# Nanobody variants against a Mucoraceae zinc-binding domain

Target, a reverse transcriptase zinc-binding domain-containing protein from Mucoraceae (possibly one domain of it): MVLDKVTSPMCPLCGVATEDLYHFVVGCSLKADYWREVVSLLSRQDLLPSSLAVWTALTSFCSLDMVLLDEDVLVALGAAFTTLWKYHWESVIDVDPWIPSAAINMVQHDHHLIFSSLSS

Starting nanobody: EVQLVESGGGLVQPGGSLRLSCAASDYTFSNYDFGWYRQAPGKGREFVAAILFNGGTQYADSVKGRFTISRDNSKNTVYLQMNSLRAEDTAVYYCAAELINEIGNFYWGQGTQVTVSS

Co-folded model of the target and the binder:
Amino acid sequence: MVLDKVTSPMCPLCGVATEDLYHFVVGCSLKADYWREVVSLLSRQDLLPSSLAVWTALTSFCSLDMVLLDEDVLVALGAAFTTLWKYHWESVIDVDPWIPSAAINMVQHDHHLIFSSLSS
Amino acid sequence: EVQLVESGGGLVQPGGSLRLSCAASDYTFSNYDFGWYRQAPGKGREFVAAILFNGGTQYADSVKGRFTISRDNSKNTVYLQMNSLRAEDTAVYYCAAELINEIGNFYWGQGTQVTVSS
């Protein structure tokens, strides 16, 4: 597996932007659609209202007000990131389209205990 | 739907400064995160800086310390102060807005050219 293809100059999914880490995680339109649905599953649009809020949470573990996020939110975000990372590489290696709804199904299937526990 | 109009681009010498402006047409300006992106000929569009609705900022490593993003909600305007400009900063600069609570709902301006050359 060639990690430098993830860090190459062009995003292999959208084809229009440089693939830096921000674009890989949240900035690509496909990834933004995915995060919108993840935040909807968490019912925490109040904490995570934008792509930059998601990025801040993943990189600092804090809300935009720099308050540490609850552990269950952080665990769910970590699971969602892990699924995003795995699916990105699978899509690139297998030359399959990256589909946000498929990624959502994957995170709910692979991490069902985490996502079912957030209803409290 | 917000409309964005960039201005302030131009030709500048290396080491010089420019201030870009992005005027937004929507009275709900405070409901957006804003960013600046740039695209050099033959390259992909790349992130430069962002300012969140609450005032938080983010910068690409390549511009950190040289560029400052700010917003003035009373004027519905976002600014990018660019100092210590280099040839590598030559690009079309785009303003973008993301609607709060609509992750992935971006609006883009038409761009303004910045050329750093002697």

The binder's CDR3 lies against the target's P49–S51 stretch and a helix bearing A32, W35, R36 and V39. CDR1 reaches target S50 and L52, while CDR2 covers target P49, L52 and L64. The framework backbone hydrogen-bonds to target V16 and T18.

All structures and binding outcomes here are computed, with none measured by experiment. Numbering is sequential along each chain, and every swap is in the binder.

## 1. I100Y, I103Y, G104K

These swaps seem highly unfavorable to predicted binding, relative to the starting design. No reliable pose emerges. I100 originally rests on target P49, and I103 nestles among target A32, W35, R36, V39, P49 and S50. Tyrosine may be too bulky there, though lysine could also crowd the loop.

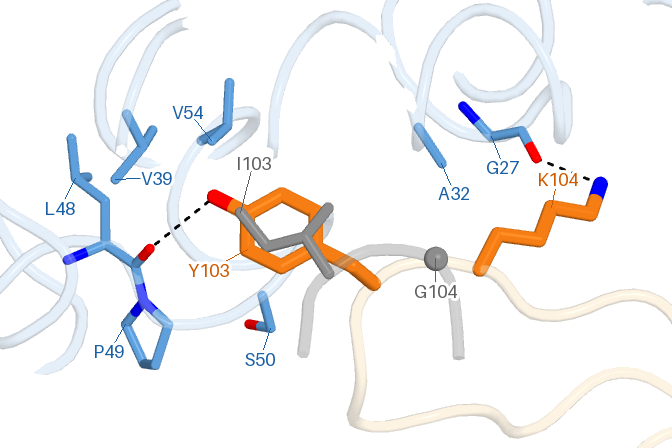
I103Y and G104K near target A32, V39 and P49, with old side chains gray, new ones orange and target residues blue. Dashes in these pictures mark polar contacts in a single prediction; the text follows the consensus of the predictions, so the two can differ.

## 2. D33V, F53L, G104L

The modelled complex with this variant is far weaker than the running best, and its pose is uncertain. Valine cannot reproduce D33's hydrogen bond to target S50, and leucine removes the ring lying on target P49 and L64. Either loss could matter, as could the bulk at 104.

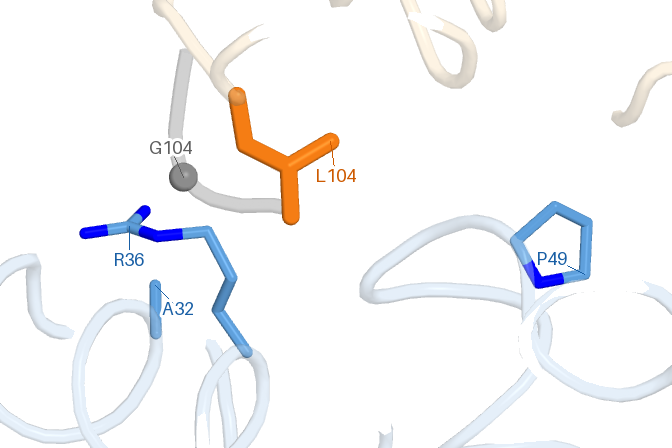
G104L overlaid on the earlier pose, near target A32, R36 and P49.

## 3. F53M, I103L, G104E

This combination makes predicted binding much weaker, leaving no dependable pose. The swaps at 53 and 103 stay hydrophobic but change shape. G104 only grazes target A32, R36 and S51, yet its small size or backbone freedom may help the loop fit.

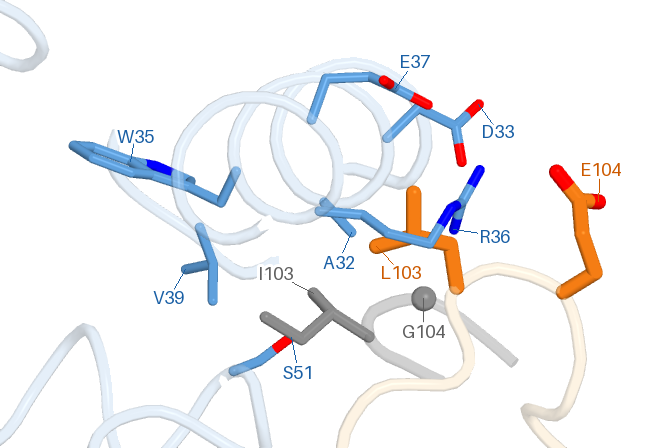
I103L and G104E overlaid on the earlier pose, near target A32, W35 and R36.

## 4. E98D, I103V

With E98D and I103V in place, computed binding is far weaker than for the running best. The binder has no settled position. Each side chain loses a carbon, so aspartate may fall short of E98's hydrogen bonds to target S51, and valine may underfill the space beside the helix.

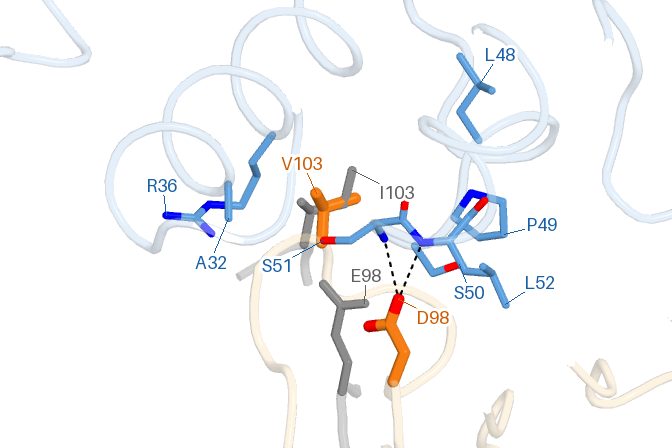
E98D and I103V near target A32, R36, S50 and S51.

## 5. E98N, I103T

Where E98N and I103T are made, predicted affinity drops steeply and the pose becomes uncertain. Asparagine has less reach toward target S51 and no charge, while threonine brings a hydroxyl to a largely nonpolar contact. Their effects cannot be separated.

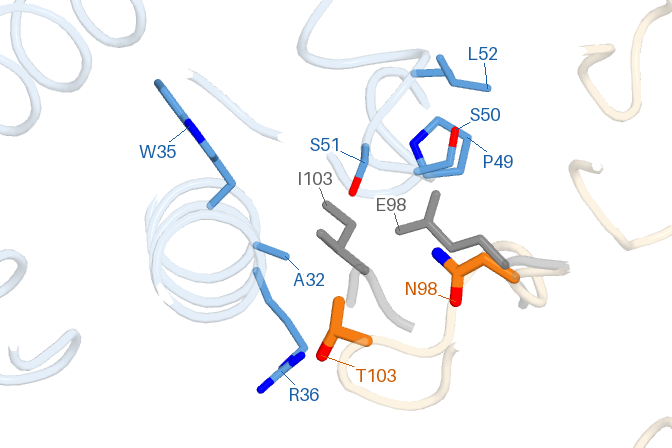
E98N and I103T overlaid on the earlier pose, near target W35, R36 and S51.

## 6. L99F, I100V, I103V

Our calculations indicate that these swaps strongly disfavor complex formation, giving no trustworthy pose. L99 only brushes target P49, whereas both isoleucines pack against it. Trimming them may loosen that contact, but the added ring could also disturb CDR3.

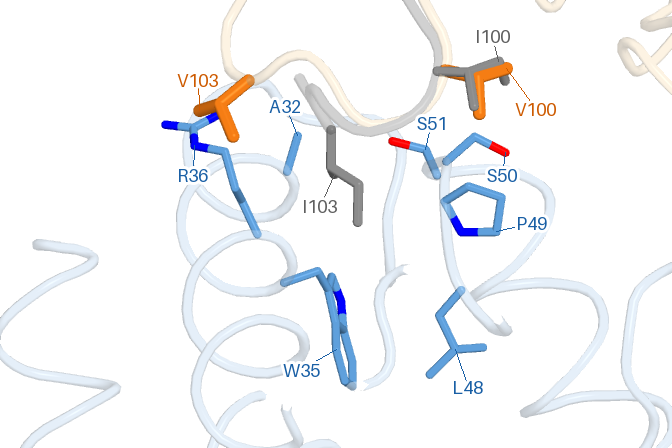
I100V and I103V overlaid on the earlier pose, near target R36, P49 and S50.

## 7. D33N, Q58F, N105E

Placed in the running best, this trio appears very unfavorable to predicted binding. No clear pose results. Q58 skims target L52, W55 and T56, and N105 has no lasting contact. Asparagine can still hydrogen-bond, so the charge of D33 may matter near target S50, although its swap is not isolated.

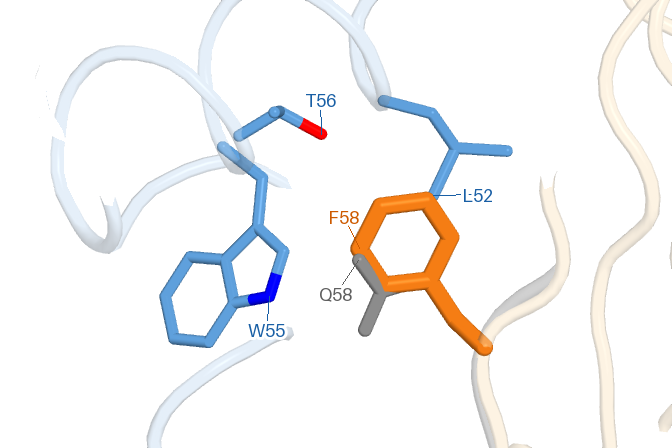
Q58F overlaid on the earlier pose, near target L52, W55 and T56.

## 8. L52M, N54M

This variant is predicted to bind about as tightly as the running best, but in a different pose. Binder L52 originally packs against target L52 and L64, and N54 hydrogen-bonds to the target L64 backbone. Now M52 meets target Q108 and H112, and M54 meets target L41, L42, V107 and Q108. The added hydrophobic surface may suit another patch, but neither swap is kept.

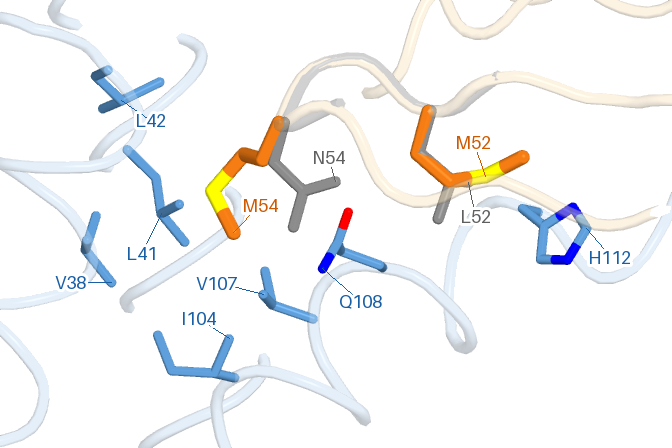
L52M and N54M near target L41, L42, Q108 and H112, with the old binder overlaid on the new pose.

## 9. L52E, I103L

L52E with I103L makes computed binding much weaker, with no reliable pose. Glutamate puts a long, charged side chain beside target L52 and L64. Leucine moves the branch point at 103 and may fit the target helix less well.

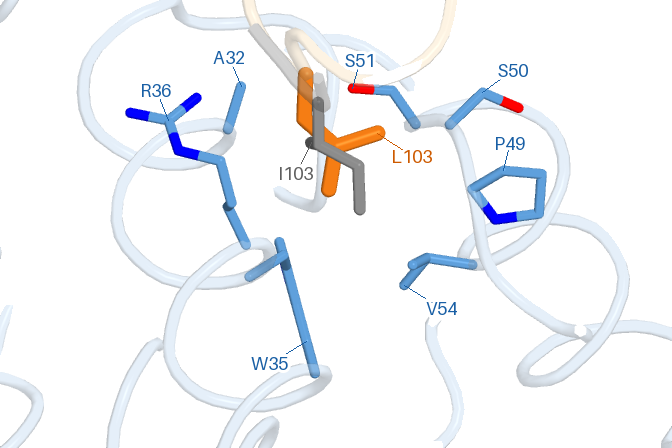
I103L near target A32, W35, R36 and P49.

## 10. D33R, L99S, G104S

With these swaps, predicted binding falls far below the running best, and placement is uncertain. Arginine reverses the charge and adds bulk where D33 hydrogen-bonds to target S50. The serines replace residues with little direct contact, but could alter the shape of CDR3.

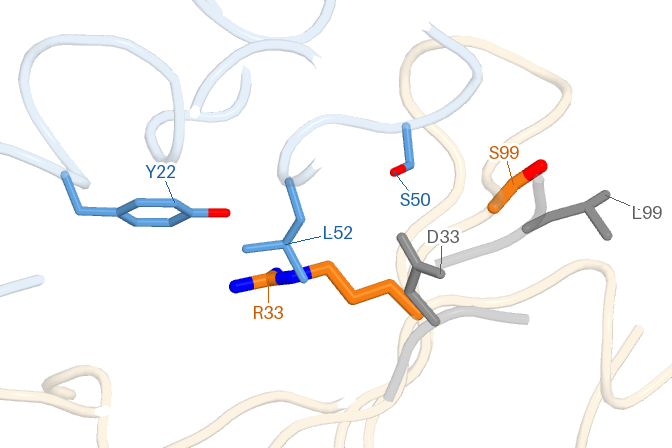
D33R and L99S overlaid on the earlier pose, near target Y22, S50 and L52.

## 11. A50I, L52Y, E98N

Where these swaps are made, modelled affinity falls sharply and no dependable pose remains. Binder A50 and L52 both touch target L52, so enlarging them together may overcrowd it. E98N could also cost the hydrogen bonds to target S51.

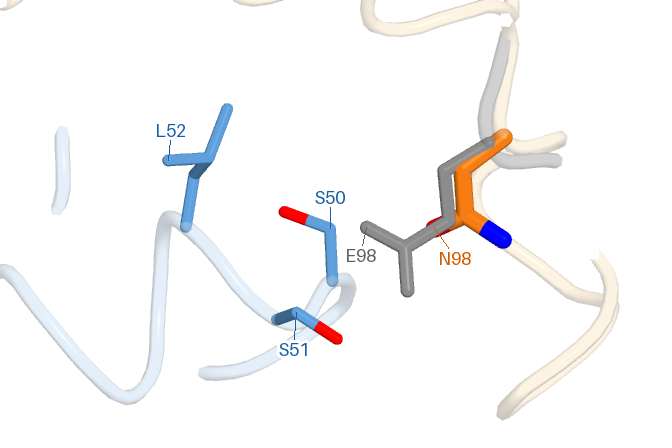
E98N overlaid on the earlier pose, near target S50, S51 and L52.

## 12. L99F, F106T

The calculations indicate that this pair strongly disfavors complex formation, leaving the pose unresolved. L99 and F106 only graze target P49 and S51, respectively, so direct contacts do not explain the result. They may instead support the CDR3 conformation.

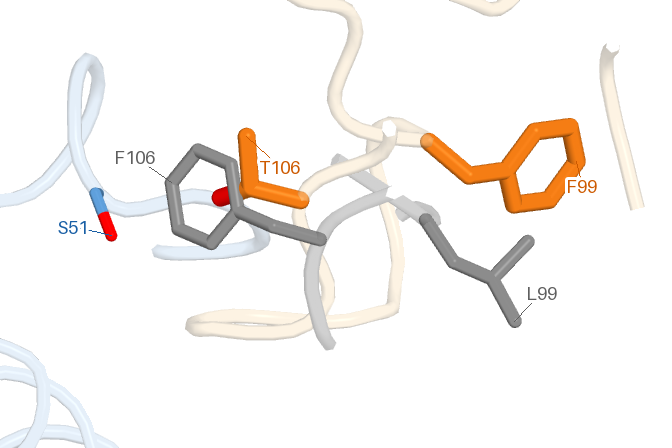
L99F and F106T near target S51.

## 13. D33P, Q58D, N101G

These swaps appear highly unfavorable to predicted binding and yield no credible pose. Proline cannot make D33's hydrogen bond to target S50, and aspartate brings charge near target L52 and W55. Glycine may loosen the backbone through which N101 bonds to target P49.

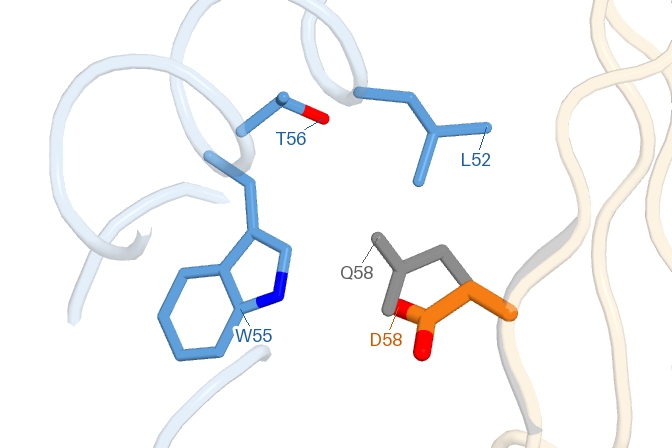
Q58D overlaid on the earlier pose, near target L52, W55 and T56.

## 14. L52D, L99E

The modelled complex with this variant is far tighter than the running best, and both swaps carry forward. D52 keeps contact with target L64 but leaves target L52. E99, like the leucine before it, only brushes target P49, and binder N54 loses its hydrogen bond to the target L64 backbone.

These contacts do not explain the gain, and neither swap can be credited alone. The earlier variant containing L52E also changed I103, so it offers no clean comparison of the two acids.

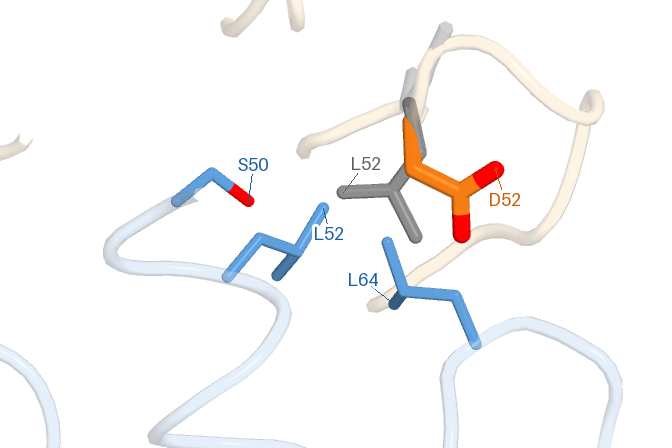
L52D near target S50, L52 and L64.

## 15. D33E, Q58L, I100M

This set makes predicted binding stronger, and all three swaps join the running best. E33 preserves the hydrogen bond to target S50 and adds packing against target S50 and L52. In the previous design Q58 packs on target L52 and W55; L58 keeps these and adds target Y22. M100 has only a glancing contact with target P49, where isoleucine sat firmly.

Elsewhere, binder D52 gains target L52 and F53 gains target S50, while I103 loses target W35. The longer acid and a leucine suited to the aromatic patch plausibly outweigh the losses, though no swap is tested alone.

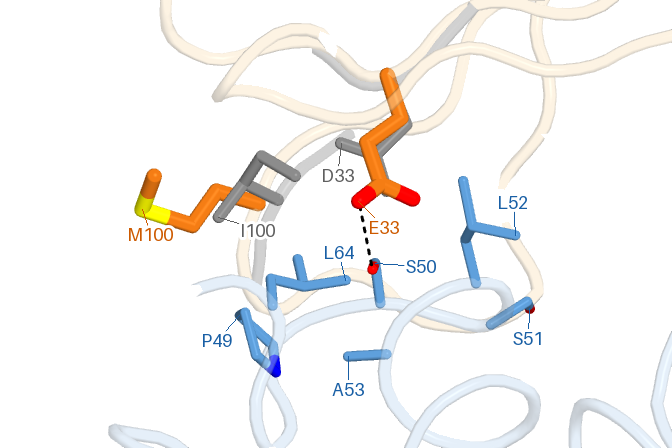
D33E and I100M near target P49, S50 and L52.

## 16. E33H, G56K

With E33H and G56K in place, computed binding is far weaker than for the running best, so neither is kept. H33 still touches target S50 but loses the hydrogen bond and the packing on target L52. K56 reaches target T56 and M66, where glycine only skimmed target L52.

Binder I103 regains target W35 but loses target P49, and F53 loses target S50. The added contacts apparently cannot offset the loosening around target P49 and S50.

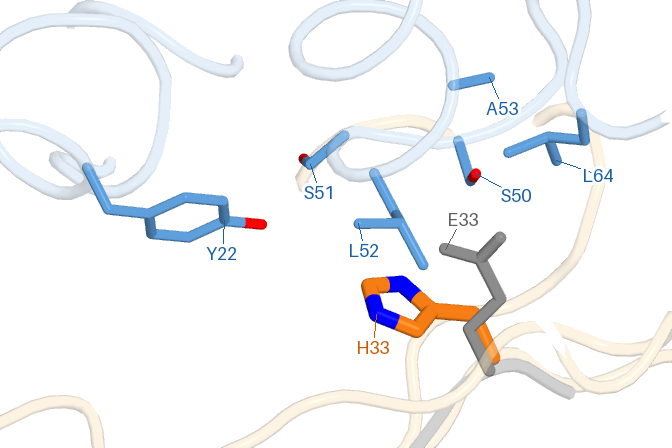
E33H near target S50, S51 and L52.

## What the predictions favor

The best design overall is variant 15, carrying D33E, L52D, Q58L, L99E and I100M: EVQLVESGGGLVQPGGSLRLSCAASDYTFSNYEFGWYRQAPGKGREFVAAIDFNGGTLYADSVKGRFTISRDNSKNTVYLQMNSLRAEDTAVYYCAAEEMNEIGNFYWGQGTQVTVSS

It is predicted to bind far better than the start, with a confidently modelled interface.

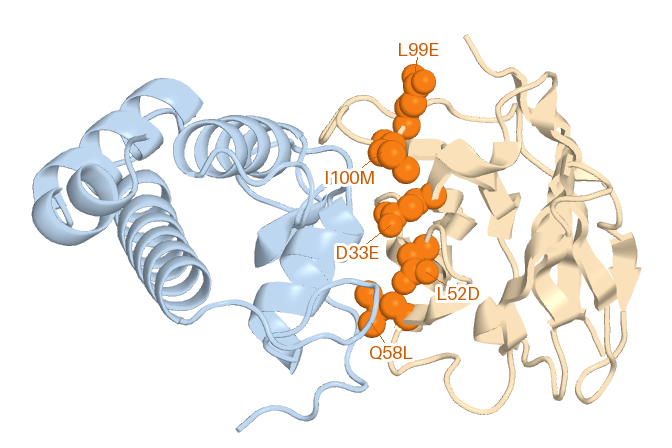
The final complex, with the target pale blue, the binder pale orange and side chains that differ from the start as orange spheres.

The predictions favor a binder that surrounds target P49–L52. Glutamates at binder 33 and 98 hydrogen-bond to target S50 and S51, respectively, and the N101 backbone pairs with target P49. The framework backbone at G44 and R45 holds the target V16–T18 loop, and binder N54 now hydrogen-bonds to target D65.

Hydrophobic packing comes from binder I103 against target A32, R36, V39 and P49, F53 across target P49 and L64, and L58 on target Y22, L52 and W55. Binder F47 also meets target Y22, and the small A50 sits on target L52. Aspartate at binder 52 and glutamate at 99 are favored as a pair, for unclear reasons.

The predictions argue against removing the acid at binder 33, shortening E98, replacing F53 or I103, or adding a side chain at G104. Every variant doing so fares far worse in the models, but each carries several swaps, so these cautions remain inferences.